# Editing a nanobody against a TonB C-terminal domain

This site on the TonB C-terminal domain-containing protein from Tenacibaculum piscium posed a mixed chemical problem. An acidic helix lay alongside hydrophobic side chains and exposed backbone, so a binder had to accommodate charge, nonpolar surface and hydrogen bonding together.

Target sequence: MKIIVSFAQVDEVPSFPSKQENADAFDDFNEKMTDHIDANLIYPSDATIHKLKGIVAVNFIIDINGDIKSIKASCENSAILEEESIRIITLLPKFIPGKHNGNKVNVFYSFQMDFH

Starting nanobody: QVQLQESGGGLVQAGGSLRLSCAASGRTSRIYLTGWFRQAPGKEREFVAAITRSGRRIKYVDSVKGRFTISRDNSKNTVYLEMNSLKPEDTAVYYCGAAPNPPVGGVGLGSDAYWGQGTQVTVSS

Computed backbone of the complex, before any changes:
């Protein structure tokens, strides 16, 4: 049975495959995630997305292999923004998995994606 | 797990200054982003300013740029909002919010956010 631990509670957070650039692994993951999302908000899959506004609640699991599973995106009135949010998450690389009590665990990550 | 306590609010004349403090306690090592939000009567809560734990990323709403400064002191687990040139339109309850992850693409906090109880700022003309 696989344990799911929130990003805020896990002993060792997942990490991007690239070299850690911040002294704190927690900050490094969040900075790289921000960079990934911001880049894709500047260059969306369809230019008409720039005309849409909304906040998408996004969550997913980084599993024990570092793969992304169970992507959910919810936006009150825009399936288009939900789909774009999912696409942006699918472009993320394979991660180094998180650990809790010395064992690889599934890690739950949640945030809001603001199309503005 | 994380408790946030705002302080420093009060009554001030237009053009005056206040400094708000947000002291964090509990598991503060898992706070990535701390921000200030405000809510005037009959209005929705709006973003004011935010700062990352490292201090490398700072953001302000346009209406406060040049007047407000957000800063942090990690040795005290405290984030400050220095408010200068205050206007009656700045009157609101100011809330400190903290999250383990960034608001990506924008300034909102996610469902994992912690919130303080708020501090009243009143700017008289």
């Amino acid at each position: 049975m696989k344990i799911i631990v929130s990003f805020a509670q896990v002993d060792e957070v997942p990490s991007f495959p690239s070299k850690q650039e911040n002294a704190d692994a927690f900050d490094d993951f969040n900075e790289k995630m921000t960079d990934h999302i911001d880049a894709n908000l500047i260059y969306p899959s369809d230019a008409t997305i720039h005309k849409l506004k909304g906040i998408v609640a996004v969550n997913f699991i980084i599993d024990i292999n570092g793969d992304i599973k169970s992507i959910k995106a919810s936006c009150e009135n825009s399936a288009i923004l939900e789909e774009e949010s999912i696409r942006i998450i699918t472009l993320l690389p394979k991660f180094i998995p998180g650990k809790h009590n010395g064992n690889k665990v599934n890690v739950f990550y949640s945030f809001q994606m603001d199309f503005h | 797990q994380v408790q946030l306590q705002e302080s420093g609010g009060g009554l001030v004349q237009a053009g005056g200054s206040l400094r708000l403090s947000c002291a964090a306690s509990g598991r503060t090592s898992r706070i990535y982003l701390t921000g200030w939000f405000r809510q005037a009567p009959g209005k929705e809560r709006e973003f004011v300013a935010a700062i990352t734990r490292s201090g490398r990323r700072i953001k302000y709403v346009d209406s406060v740029k040049g007047r407000f400064t957000i800063s942090r002191d990690n040795s005290k687990n405290t984030v400050y909002l220095e408010m200068n040139s205050l206007k009656p339109e700045d009157t609101a309850v100011y809330y400190c919010g903290a999250a383990p992850n960034p608001p990506v693409g924008g300034v909102g906090l996610g469902s994992d956010a912690y919130w303080g109880q708020g501090t009243q700022v009143t700017v008289s003309s």

All structures and outcomes here were predicted by a model, and none was measured. Residues are numbered sequentially along each chain, without an antibody numbering scheme. Each mutant carried edits to the nanobody and was compared with the reference, the best design up to that point.

## Proline 102 to isoleucine and proline 103 to serine

Predicted binding improved, and this mutant became the reference. In CDR3, Pro102 had rested against target Asn30, whereas isoleucine also reached target Met33 and Phe111. Position 103 only grazed target Gln112 before and after. The added hydrophobic packing was a plausible cause, although neither edit was tested alone.

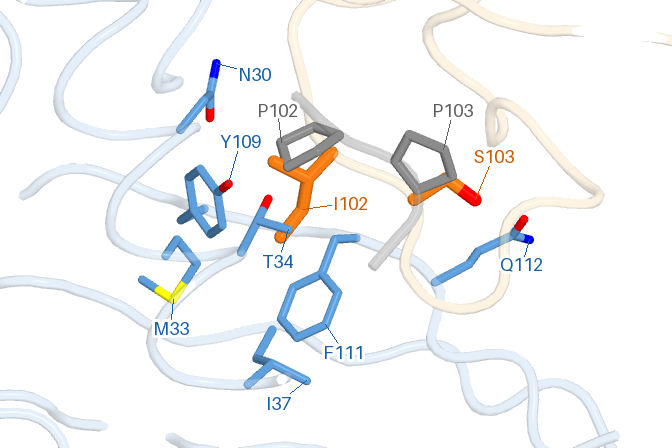
Proline 102 to isoleucine and proline 103 to serine near target Asn30, Met33 and Phe111, with old side chains gray, new ones orange and target residues blue. Each close-up shows one of several predicted models, with close polar atoms joined by dashes; the text counts only contacts that most of the models share.

## Arginine 27 to isoleucine and valine 104 to serine

The calculation disfavored this mutant. In CDR1, isoleucine could not replace the hydrogen bond from Arg27 to target Gln9. In CDR3, Ser104 still touched target Ile37 and added Met113, but lost valine's backbone hydrogen bonds to target Gln112 and Asp114. Either loss could have mattered.

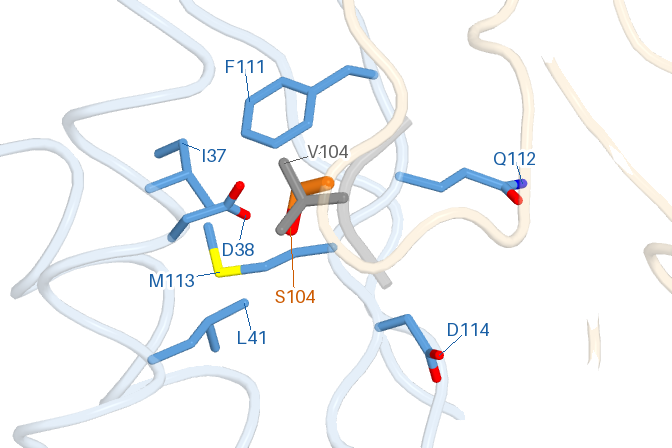
Valine 104 to serine near target Ile37, Gln112, Met113 and Asp114.

## Valine 104 to serine and glycine 108 to asparagine

Predicted binding was essentially unchanged, so the reference stayed. Ser104 kept the backbone bond to target Gln112 but not to Asp114. Asn108 packed against target Ile55 and Gln112, where glycine had made little contact. A gain at one position may have offset a loss at the other.

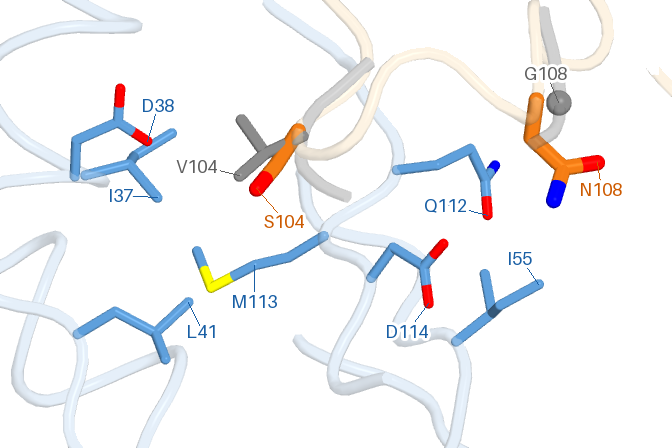
Valine 104 to serine and glycine 108 to asparagine near target Ile37, Ile55 and Gln112.

## Arginine 27 to histidine and valine 104 to arginine

This mutant ranked lower. Arg104 preserved valine's backbone bonds and added a salt bridge to target Asp38, while His27 lost hold of target Gln9. The new charge pair did not bring a net gain, although its own effect was not isolated.

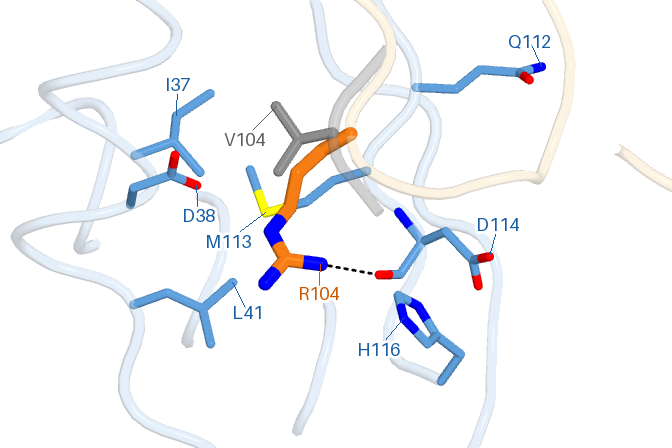
Valine 104 to arginine near target Ile37, Asp38 and Asp114.

## Arginine 53 to phenylalanine

The ranking hardly moved, and the edit was not kept. In CDR2, Arg53 had formed salt bridges with target Asp24 and Asp27, whereas phenylalanine only packed against Asp27. Those bridges may have contributed little, as is common when water competes for the charges.

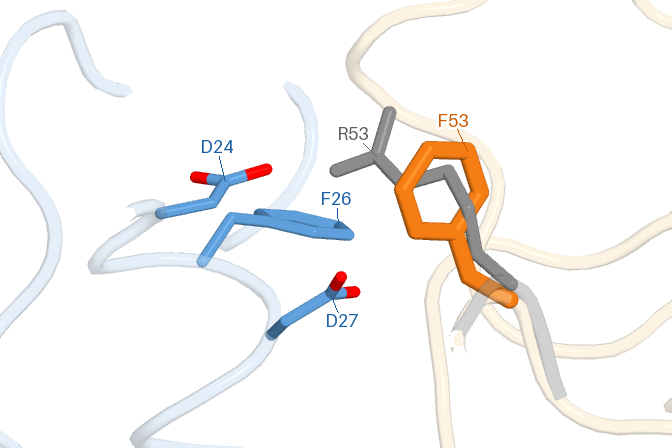
Arginine 53 to phenylalanine near target Asp24 and Asp27.

## Arginine 53 to lysine

The calculation showed no real preference, leaving arginine in place. Lysine retained the positive charge and the packing against target Asp27, yet formed neither salt bridge. Its resemblance to the phenylalanine result suggested that charge mattered little here.

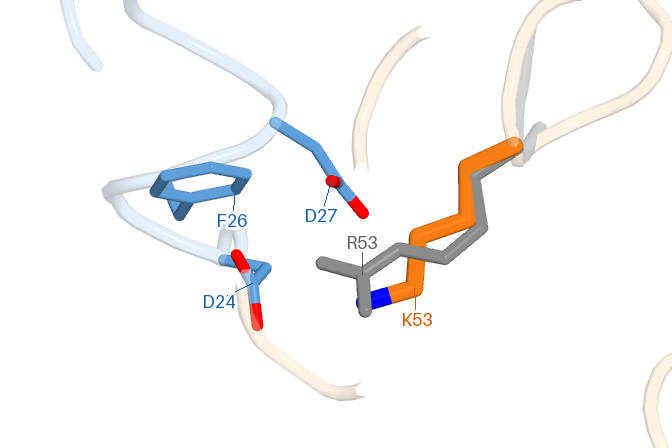
Arginine 53 to lysine near target Asp24 and Asp27.

## Arginine 30 to alanine and arginine 56 to tyrosine

Predicted binding was reduced. In CDR1, Arg30 had hydrogen-bonded to the backbone of target Ala8, Val10 and Asp11 and packed against Phe26; alanine merely touched Ala8. In CDR2, Tyr56 exchanged salt bridges with target Glu31 and Asp35 for packing on Glu31. Both edits removed polar interactions, so the cost could not be assigned to either.

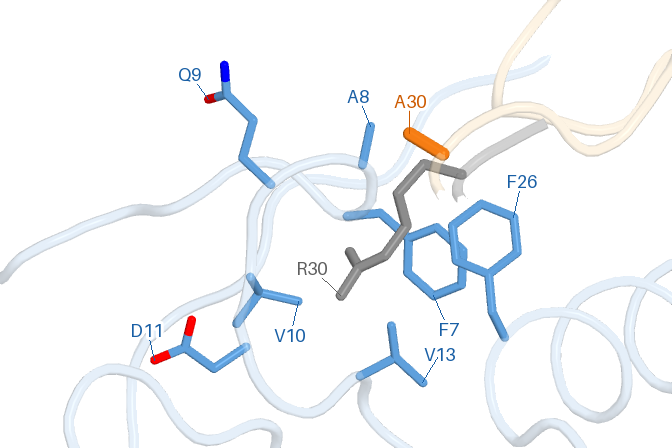
Arginine 30 to alanine near target Ala8, Val10, Asp11 and Phe26.

## Asparagine 101 to serine

The calculation favored this edit, which entered the reference. In CDR3, Asn101 had only brushed the target, while serine packed against target Tyr109 and hydrogen-bonded to the backbone of Ser110. The shorter side chain may have fitted the strand more easily. The gain came despite binder Arg27 losing its bond to target Gln9.

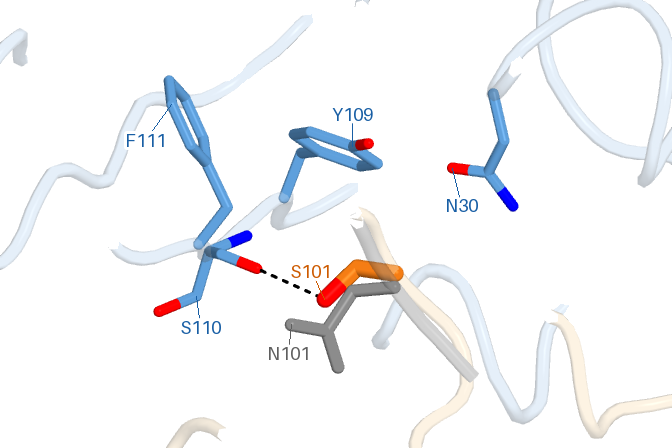
Asparagine 101 to serine near target Tyr109 and Ser110.

## Arginine 53 to tryptophan

Predicted binding stayed about level, and the reference was retained. Tryptophan gave up the salt bridges to target Asp24 and Asp27 and found no stable contact, while binder Arg56 gained a hydrogen bond to target Asn22. Position 53 again appeared permissive.

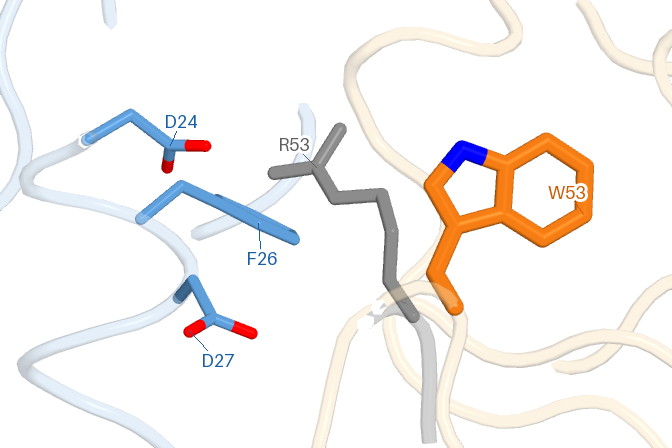
Arginine 53 to tryptophan near target Asp24 and Asp27.

## Serine 101 to asparagine and glycine 110 to serine

The pair ranked below the reference. The restored asparagine matched serine's contacts with target Tyr109 and Ser110, so those contacts alone could not explain the earlier preference for serine. Binder position 110 remained peripheral, and binder Val104 lost its packing against target Met113. The cause remained unclear.

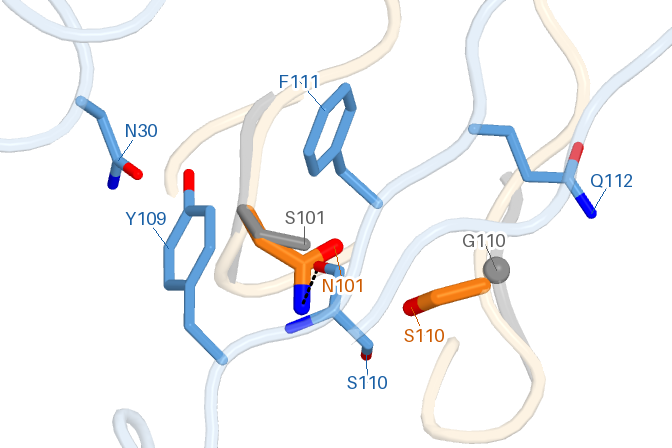
Serine 101 to asparagine and glycine 110 to serine near target Tyr109, Ser110 and Gln112.

## Arginine 30 to tryptophan

Predicted binding fell sharply, and the model could no longer place the nanobody reliably. Arg30 had hydrogen-bonded to the backbone of target Phe7, Ala8, Val10 and Asp11. A rigid indole cannot reproduce the spread of donors on a guanidinium group, which suggested that this loop needed arginine's reach and bonding pattern.

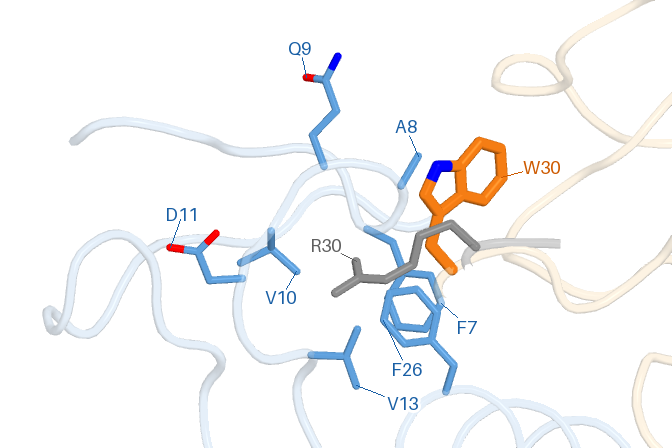
Arginine 30 to tryptophan near target Phe7, Ala8, Val10 and Asp11.

## Tyrosine 32 to histidine and glycine 110 to tyrosine

This combination was disfavored by the calculation. In CDR1, Tyr32 had lain across target Phe26, Asp27, Asn30 and Glu31, hydrogen-bonding to Glu31. Histidine kept only the packing on Asn30 and Glu31, while Tyr110 gained contact with target Gln112. The smaller ring's poorer coverage may have contributed.

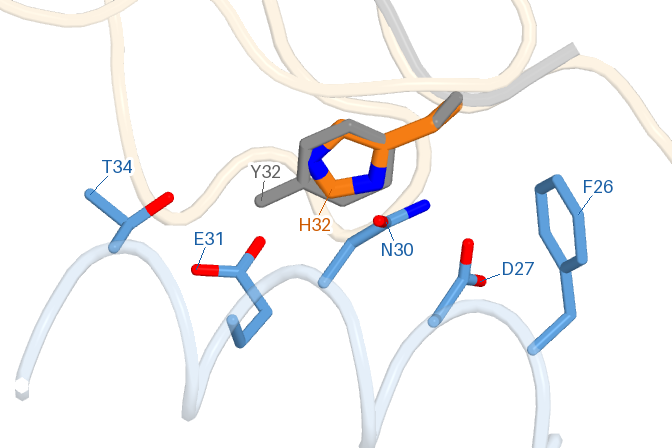
Tyrosine 32 to histidine near target Phe26, Asp27, Asn30 and Glu31.

## Arginine 56 to lysine and glycine 105 to glutamine

The mutant ranked lower. Lys56 lost arginine's salt bridge to target Glu31. In CDR3, Gln105 only skimmed target Tyr43, Asp114 and His116, adding little over glycine. The lost bridge or reduced loop flexibility could have been responsible.

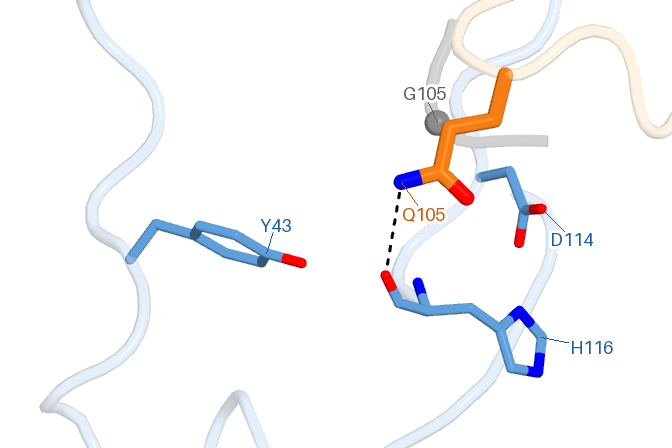
Glycine 105 to glutamine near target Tyr43, Asp114 and His116.

## Tyrosine 32 to asparagine

This edit alone reduced predicted binding. Asparagine touched target Phe26 and Asn30 but no longer engaged Asp27 or Glu31, and binder Arg57 also lost its salt bridge to Glu31. Tyrosine's broad ring and distant hydroxyl apparently suited this helix better than a short amide.

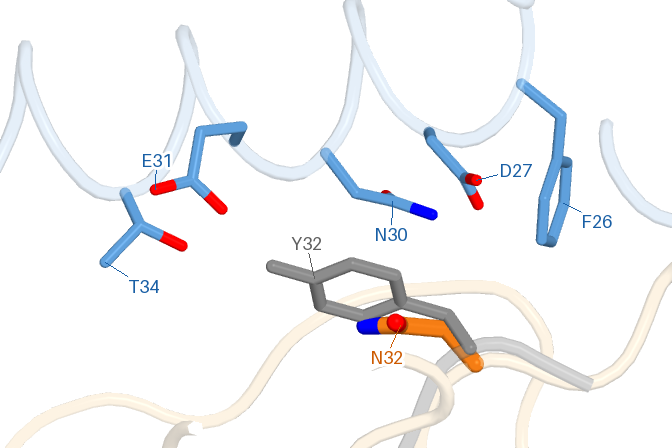
Tyrosine 32 to asparagine near target Phe26, Asn30 and Glu31.

## Tyrosine 32 to lysine and lysine 59 to histidine

The calculation strongly disfavored this mutant and gave no trustworthy binding arrangement. Lys59 in CDR2 had only grazed target His116, so losing Tyr32's packing and hydrogen bond was the likelier cause, though it was not isolated. Placing a positive charge at position 32, by the acidic helix, did not rescue the pair.

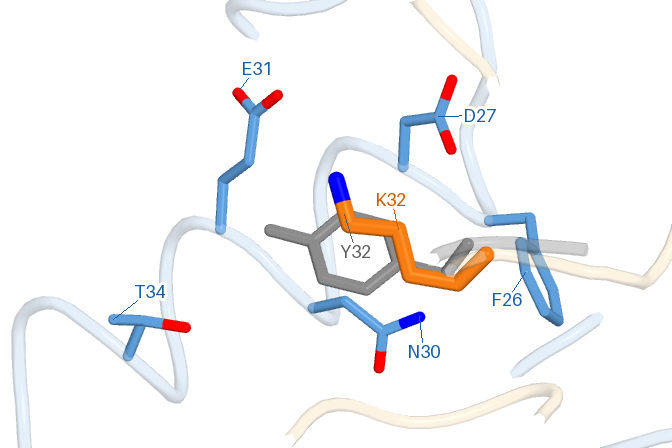
Tyrosine 32 to lysine near target Asp27, Asn30 and Glu31.

## Glycine 108 to valine

Predicted binding improved greatly, making this mutant the reference. Glycine had scarcely reached target Gln112, whereas valine packed against target Ile55, Gln112 and Asp114, although binder Val104 lost contact with target Met113. A branched, nonpolar side chain probably covered this strand surface well and may also have steadied CDR3.

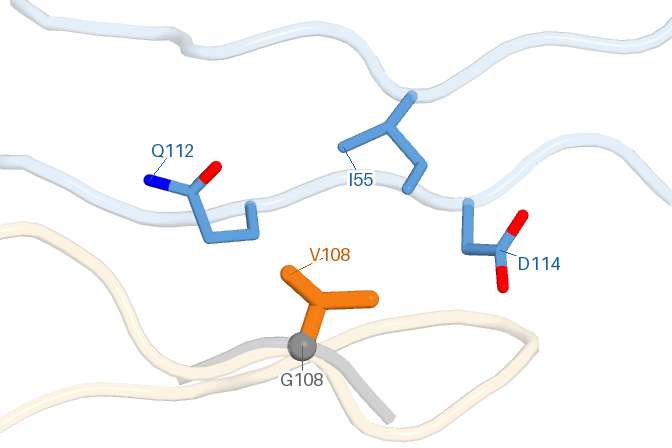
Glycine 108 to valine near target Ile55, Gln112 and Asp114.

## What the predictions favored for this target

The best design carried Ser101, Ile102, Ser103 and Val108. It ranked far above the start, with a confidently predicted interface.

Final nanobody: QVQLQESGGGLVQAGGSLRLSCAASGRTSRIYLTGWFRQAPGKEREFVAAITRSGRRIKYVDSVKGRFTISRDNSKNTVYLEMNSLKPEDTAVYYCGAAPSISVGGVVLGSDAYWGQGTQVTVSS

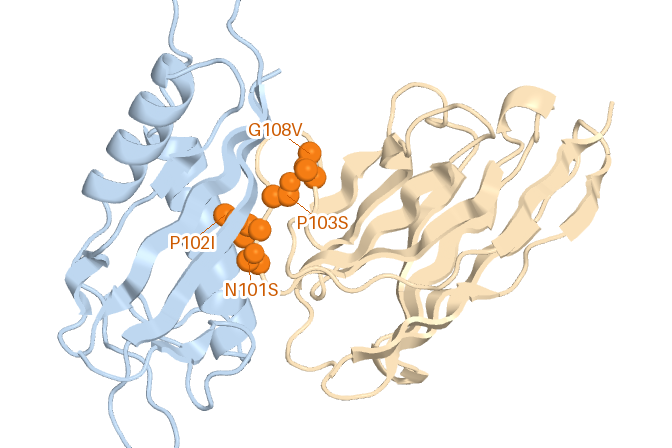
The whole final complex, with the target pale blue, the binder pale orange and side chains that differ from the start as orange spheres.

The predictions favored polar anchoring by CDR1: arginine at binder position 30 for the target's loop backbone, and tyrosine at 32 for its helix. In CDR3, they favored a small serine at 101 beside target Tyr109 and a compact hydrophobe at 108 against target Ile55. Isoleucine at 102, introduced together with Ser103, reached target Met33 and Phe111, while binder Val104 maintained backbone pairing with target Gln112 and Asp114.

Salt bridges were a less dependable guide. Binder Arg53 was replaceable, and binder Arg57, which bridged target Glu31 and Asp35, was never edited. The calculations argued most clearly against replacing binder Arg30 or Tyr32. They also disfavored every mutant that altered binder Arg27, Arg56, Gly105 or Gly110, although those positions were only changed alongside others.